Researcher: The target is small ribosomal subunit protein uS10 from Helicobacter hepaticus, possibly just one domain. The site spans helices, strands and the chain's N-terminus, and the binder is a nanobody.

Target sequence: MERIRLRLKAYDHRVLDRSVASIVEAVKRTGSEIRGPVPLPTKKKRYTVLRSPHINKDSREQFEIRVHHRIIDIMSATPDTVDSLMKLDLAPEVDVEVMSMSK

Starting binder: QVQLVESGGGVVQPGRSLRLSCAASGSISSISVMGWYRQAPGKQRELVASISISDGSTNYADSVKGRFTISRDNSKNTMYLQMNSLKPEDTAVYYCYAIAFNPGSSSRWRLGTYWGQGTQVTVSS

Predicted complex (target, then binder):
């Protein structure tokens, strides 16, 4: 079965989930079947910076940036499905990666 | 980047058959789904049938199940719609479509929809 996989990423999980809900609703209105959304493990990036221009190990700080992920599969997409997706006003901070998946 | 050309439409009596063809050219390796829509005068377009390029799985509107068969000849890049037991309510312009993954698209979705010009099918006594 041919499917189109959407991988959505954002730093703000609330914006991400709102965007996912919009996508699901739009696709369902066109009659296409959806699998997911499936949350993927949150990617965490840790950074160590010096608080001072002097090299002083006691002044080091760590910061964590979380990247949230969701996967949605659209089964048997139609032109109406693509039209509905293109009309969505998704928040620009949500990154959408589109893949064509066989099987 | 994908061009679609339909053929095979015409005027037929109820109960008869027609076979529509849709030839694809251009960037055809990026096509993931092909199919047919139809639009009767004054009505919204509706999905008739679709076929997945990767595994050949098919989908049909309830109104045409058992009467219409979609198929594809990979060697000729041509999709077919065999329409049997035609009824007056099947009268419409039939459009071939393709959905392609297009990484160069200006859309953030990187998908494209391509349409043929349409072929008229008229089922009338």
């Amino acid at each position: 079965m041919e499917r189109i996989r959407l991988r959505l990423k954002a730093y703000d999980h609330r914006v991400l989930d709102r965007s996912v809900a919009s996508i699901v609703e739009a696709v369902k209105r066109t009659g296409s079947e959806i699998r997911g959304p499936v949350p993927l493990p949150t990617k965490k990036k840790r950074y160590t910076v010096l608080r001072s221009p002097h090299i002083n190990k006691d002044s080091r700080e760590q910061f964590e940036i979380r990247v949230h992920h969701r996967i949605i599969d659209i089964m048997s997409a139609t032109p109406d499905t693509v039209d509905s997706l293109m009309k969505l006003d998704l928040a620009p901070e949500v990154d959408v990666e589109v893949m064509s998946m066989s099987k | 980047q994908v061009q679609l050309v339909e053929s095979g439409g015409g005027v037929v009596q109820p109960g008869r058959s027609l076979r529509l063809s849709c030839a694809a050219s251009g960037s055809i390796s990026s096509i993931s789904v092909m199919g047919w829509y139809r639009q009767a005068p004054g009505k919204q377009r509706e999905l008739v049938a679709s076929i997945s390029i990767s595994d050949g799985s098919t989908n049909y509107a309830d109104s045409v199940k058992g009467r219409f068969t979609i198929s594809r000849d990979n060697s000729k890049n041509t999709m077919y719609l065999q329409m049997n037991s035609l009824k007056p309510e099947d009268t419409a312009v039939y459009y071939c479509y393709a959905i392609a993954f297009n990484p160069g698209s200006s859309s953030r979705w990187r998908l494209g929809t391509y349409w043929g010009q349409g072929t008229q099918v008229t089922v009338s006594s």

Modeller: Structures and effects here are all computed, not measured experimentally. Numbering is sequential along each chain, not by an antibody scheme. Initially, CDR3 covers a hydrophobic patch including target Val82, Leu85 and Val98, while CDR2 meets target Met1 and Glu2.

Researcher: Is binding impaired by threonine in place of Arg110 and isoleucine in place of Leu111, in CDR3?

Modeller: No, it's predicted to be enhanced. Arg110 has no steady contact, whereas threonine grazes target Val98. Isoleucine keeps leucine's packing against target Ile4, Val82 and Val98, perhaps fitting more snugly. Both mutations enter the working design.

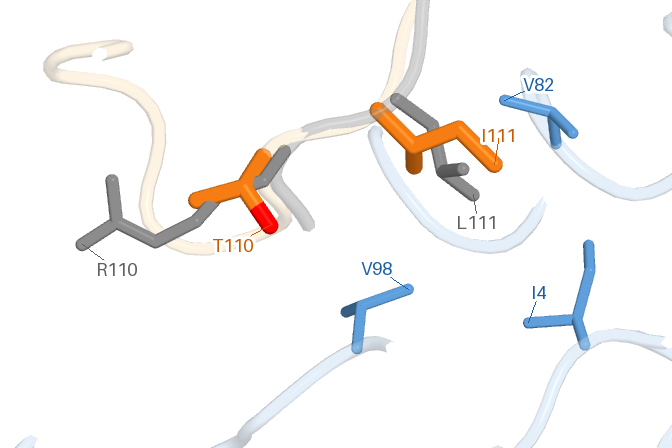
Mutations to Thr110 and Ile111 beside target Ile4, Val82 and Val98, with old side chains gray, new ones orange and target residues blue. Dashes in these pictures mark polar contacts in a single prediction; only those that persist from model to model count as bonds in the text.

Researcher: What do aspartate in place of Ser50 and threonine in place of Ser54, in CDR2, do to affinity?

Modeller: They leave predicted affinity about the same. Asp50 gains a hydrogen bond to target Met1's backbone, but Thr54 loses serine's bond to target Glu2. Gains and losses may cancel, and neither mutation stays.

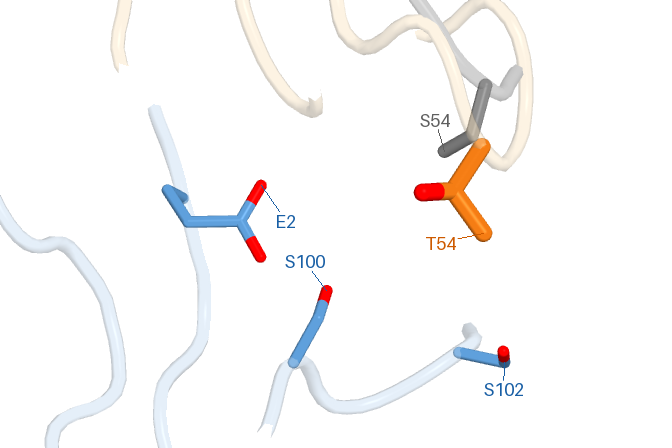
Threonine in place of Ser54, near target Glu2, Ser100 and Ser102.

Researcher: Do arginine in place of Ser32, in CDR1, and serine in place of Gly112, in CDR3, favour binding or disfavour it?

Modeller: They favour it in the predictions, and both join the working design. Arginine rests against target Glu2 as serine does, while position 112 loses faint contact with target Val82 and Met86. Positive charge near the glutamate may help, though no salt bridge appears.

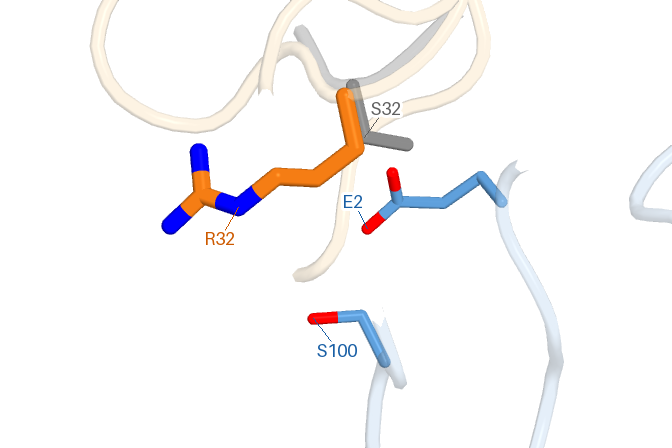
Arginine in place of Ser32, near target Glu2 and Ser100.

Researcher: Briefly: aspartate in place of Ser52, glycine in place of Asp55, and binding?

Modeller: Predicted binding suffers. Binder positions 52 and 54 lose their hydrogen bonds to target Glu2, and glycine gives up light contact with target Met1 and Ser102. Aspartate probably makes a poor neighbour for the like-charged glutamate.

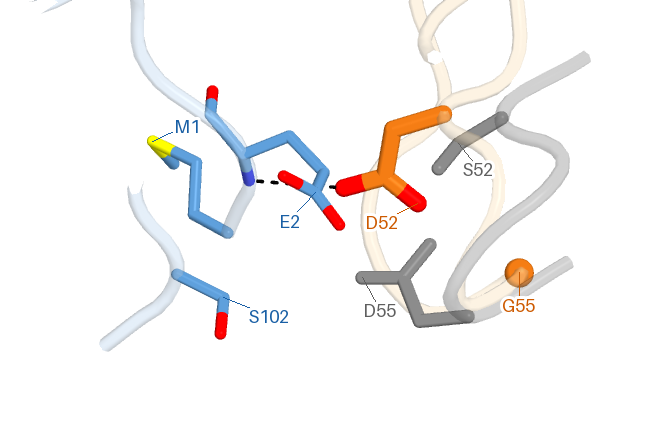
Mutations to Asp52 and Gly55, near target Met1, Glu2 and Ser102.

Researcher: Suppose serine in place of Phe101 and tryptophan in place of Arg108 were present in CDR3. Would this be a poorer binder?

Modeller: Yes, a poorer one is predicted, with a shifted pose. Serine loses phenylalanine's packing on target Ile4, Val98, Met99 and Ser100. Tryptophan lies against target Val96 but drops arginine's hydrogen bonds to the backbone of target Leu90, Ala91 and Val94. Either loss could matter.

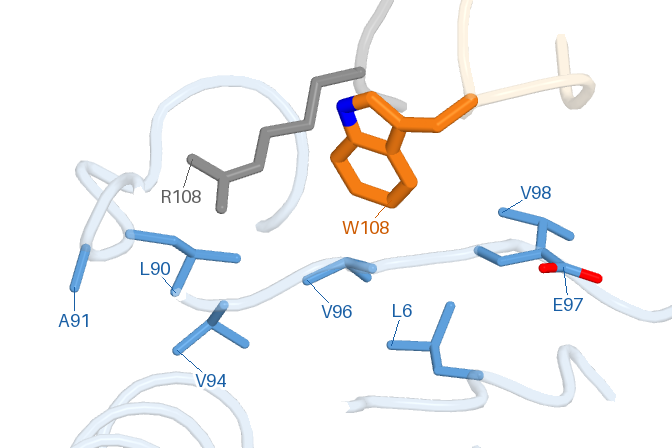
Tryptophan in place of Arg108, near target Leu90, Ala91, Val94 and Val96.

Researcher: Is binding impaired by phenylalanine in place of Asp55 and alanine in place of Asn59?

Modeller: Yes, severely, as modelled. The ring presses more fully against target Met1 and Ser102, but alanine loses asparagine's contact with Met1, and CDR3 slips off target Ala77 and Leu90. These changes don't clearly explain so large a drop.

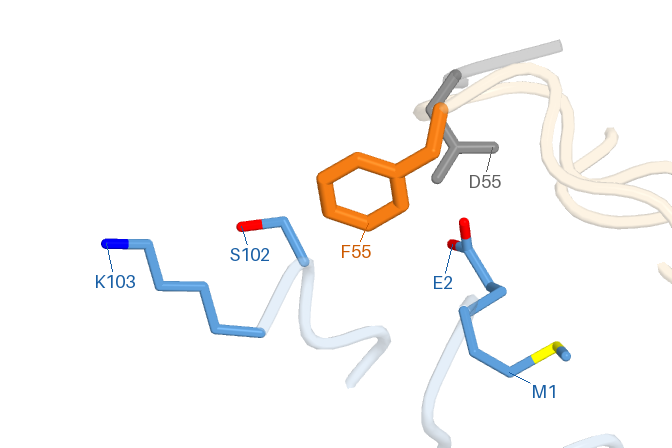
Phenylalanine in place of Asp55, near target Met1 and Ser102.

Researcher: What do glutamine in place of Ile99 and serine in place of Ile111 do to affinity?

Modeller: They reduce predicted affinity sharply, leaving no reliable pose. In the working design, Ile99 covers target Ala77, Thr78, Pro79 and Val82, and Ile111 covers target Ile4, Val82 and Val98. Polar replacements presumably suit this largely greasy surface badly.

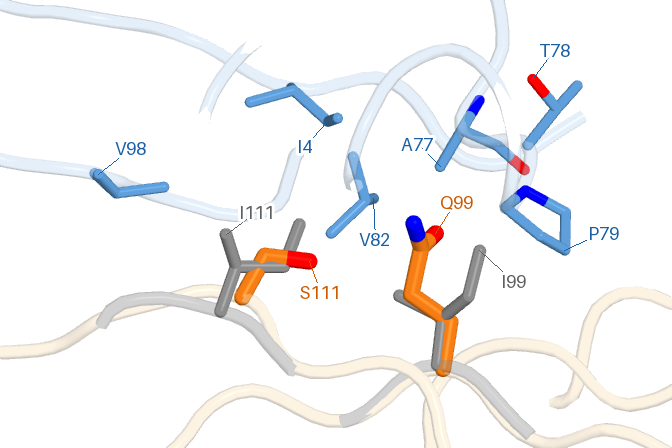
Mutations to Gln99 and Ser111, overlaid on the earlier pose near target Ile4, Pro79, Val82 and Val98.

Researcher: Do leucine in place of Ser50 and proline in place of Ile99 favour binding or disfavour it?

Modeller: They strongly disfavour predicted binding, and the variant finds no convincing placement. Ser50 only brushes target Met1, whereas Ile99 sits against target Pro79 and Val82. Proline may distort the base of CDR3, though leucine could contribute too.

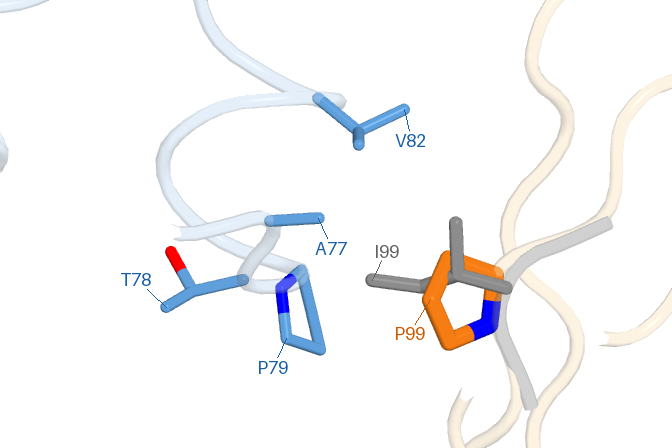
Proline in place of Ile99, overlaid on the earlier pose near target Ala77, Thr78, Pro79 and Val82.

Researcher: Briefly: methionine in place of Asp55, isoleucine in place of Arg108, and binding?

Modeller: Predicted binding is far weaker, with no trustworthy pose. Asp55 has only slight contact to lose, but isoleucine's side chain cannot donate arginine's hydrogen bonds to the target backbone around Leu90. That seems the likelier cause.

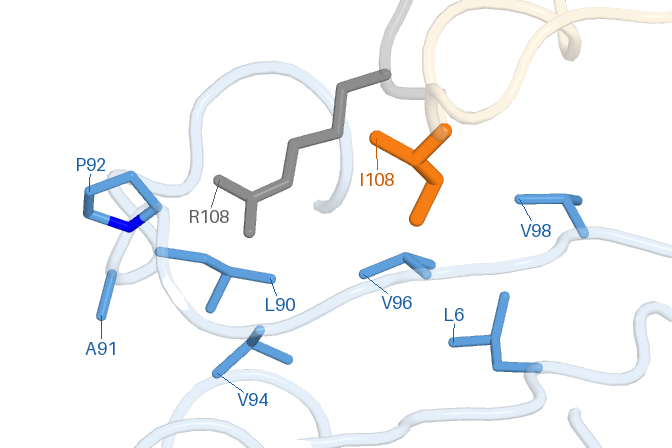
Isoleucine in place of Arg108, overlaid on the earlier pose near target Leu90, Ala91 and Val94.

Researcher: Suppose tyrosine in place of Arg32 and leucine in place of Thr110 were present. Would this be a poorer binder?

Modeller: Yes, a far poorer one in the predictions. Tyrosine adds contact with target Ile4, and leucine settles against target Val98. However, binder Phe101 leaves Ile4, and binder Ser54 loses its bond to target Glu2. The new packing may displace more useful contacts.

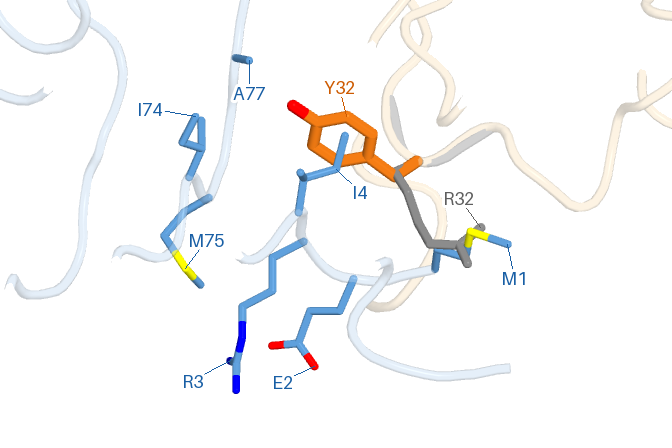
Tyrosine in place of Arg32, near target Glu2 and Ile4, with the old binder overlaid on the new pose.

Researcher: Is binding impaired by tyrosine in place of Ile99 and leucine in place of Ile111?

Modeller: Yes, predicted binding is badly impaired. Tyrosine reaches target Ile4 but leaves Thr78 and Pro79, while Leu111 and binder Phe101 both lose Ile4. Since the starting design accommodates Leu111, the bulky ring is the stronger suspect.

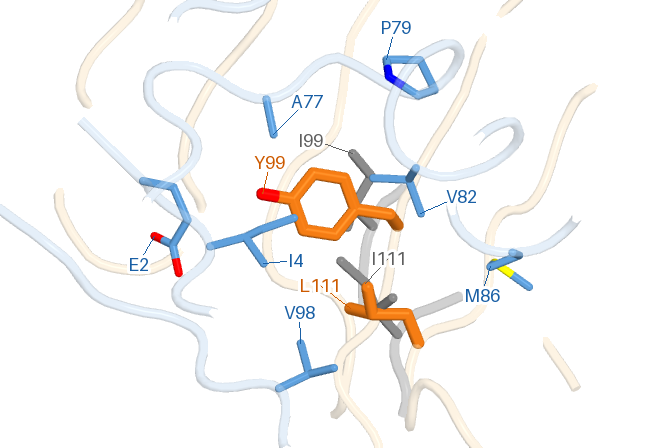
Mutations to Tyr99 and Leu111, near target Ile4, Ala77, Pro79, Val82 and Val98.

Researcher: What do asparagine in place of Ser52 and leucine in place of Thr110 do to affinity?

Modeller: They greatly reduce predicted affinity. Asparagine still hydrogen-bonds to target Glu2, but leucine makes no steady contact, and binder Trp109 loses target Val98. Both variants with Leu110 fare badly, though neither isolates it.

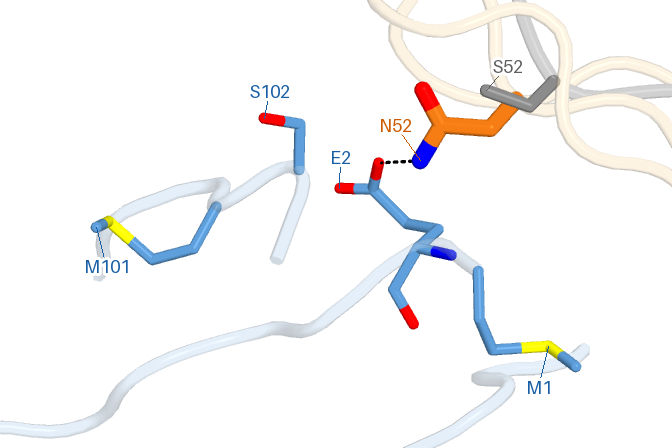
Asparagine in place of Ser52, near target Met1 and Glu2.

Researcher: Do leucine in place of Arg32 and valine in place of Ile99 favour binding or disfavour it?

Modeller: They heavily disfavour it, as computed. Leucine adds contact with target Ile4 and Ser100 but removes the positive charge beside Glu2. The shorter valine keeps target Pro79 and Val82 while losing Ala77 and Thr78, so it may underfill the space.

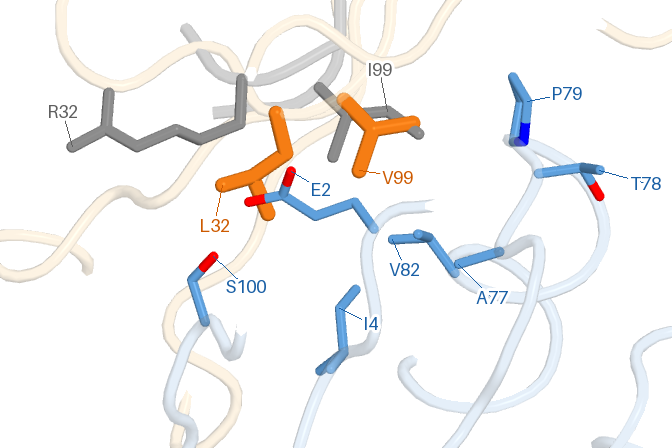
Mutations to Leu32 and Val99, near target Glu2, Ile4, Ala77, Pro79 and Val82.

Researcher: Briefly: leucine in place of Phe101, threonine in place of Asn102, and binding?

Modeller: Predicted binding improves, and the working design takes both. Leucine keeps target Met99 and Ser100 but releases Ile4 and Val98, and binder position 102 has no steady contact before or after. Binder Ser52 gains packing on target Met1 and Glu2 and a bond to Glu2's backbone, so a smaller residue at 101 may let CDR2 settle closer.

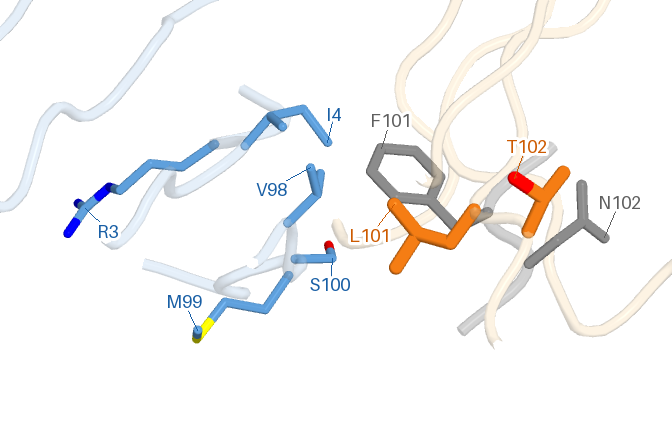
Mutations to Leu101 and Thr102, near target Ile4, Val98, Met99 and Ser100.

Researcher: Suppose histidine in place of Ser52 and asparagine in place of Thr110 were present. Would this be a poorer binder?

Modeller: Yes, it's expected to be poorer. Asparagine gains a hydrogen bond to target Val98's backbone, but histidine loses serine's bonds to target Glu2. Binder Asp55 also ends up near that glutamate, where like charges may repel.

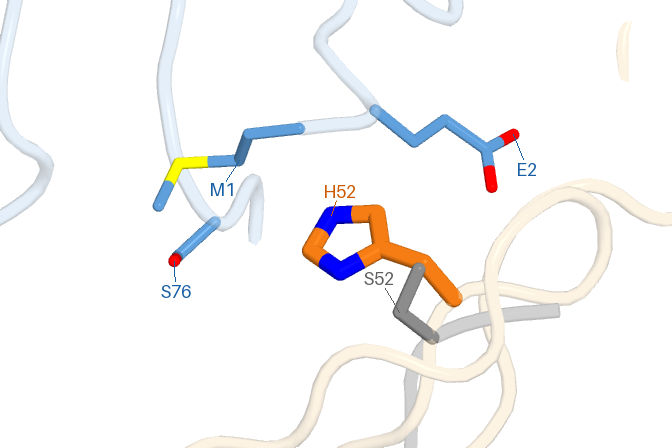
Histidine in place of Ser52, near target Met1, Glu2 and Ser76.

Researcher: Is binding impaired by tyrosine in place of Arg108 and phenylalanine in place of Thr113, in CDR3?

Modeller: Yes, drastically in the predictions, with no dependable pose. Tyrosine probably cannot reproduce arginine's bonds to the target backbone, and phenylalanine may crowd target Pro79, where threonine sits.

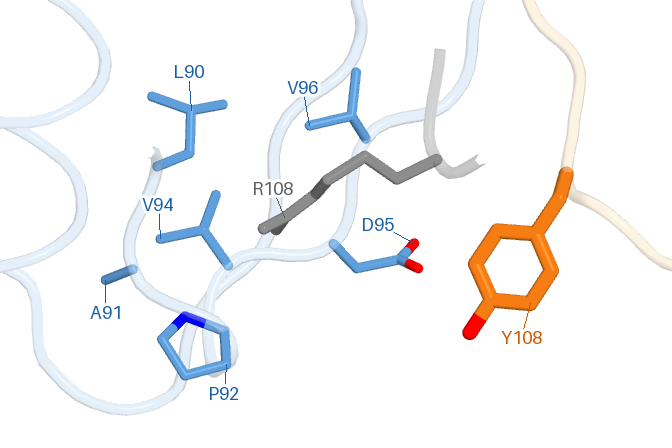
Tyrosine in place of Arg108, overlaid on the earlier pose near target Leu90, Ala91 and Val94.

Researcher: Which design comes out best?

Modeller: The working design carrying Arg32, Leu101, Thr102, Thr110, Ile111 and Ser112. It has a confidently modelled interface and far better predicted binding than the start.

Final binder: QVQLVESGGGVVQPGRSLRLSCAASGSISSIRVMGWYRQAPGKQRELVASISISDGSTNYADSVKGRFTISRDNSKNTMYLQMNSLKPEDTAVYYCYAIALTPGSSSRWTISTYWGQGTQVTVSS

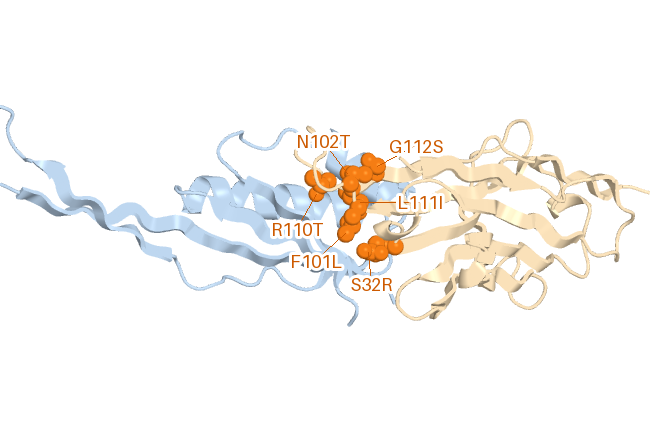
The final complex, with the target pale blue, the binder pale orange and side chains that differ from the start as orange spheres.

Researcher: What does this target want from a binder?

Modeller: The predictions favour a well-fitted hydrophobic centre: binder Ile99 against target Ala77 through Pro79 and Val82, Ile111 over target Ile4, Val82 and Val98, and Leu101 on target Met99 and Ser100. Binder Trp109, never varied, nestles among target Leu6, Ile23, Leu85, Met86, Leu90 and Val96. Binder Tyr37, Tyr97, Thr113 and Trp115 surround target Pro79.

At the edges, they favour hydrogen-bond donors: binder Arg108 for the target backbone around Leu90, small Ser52 and Ser54 for target Glu2, and Arg32 lying against Glu2 while bonding to target Ser100. Binder Arg45 forms a salt bridge with target Asp80.

Because mutations come in pairs, individual blame is uncertain, but the predictions argue against replacing Ile99, Arg108 or Ser52, and against greasier residues at binder positions 32, 55 and 110.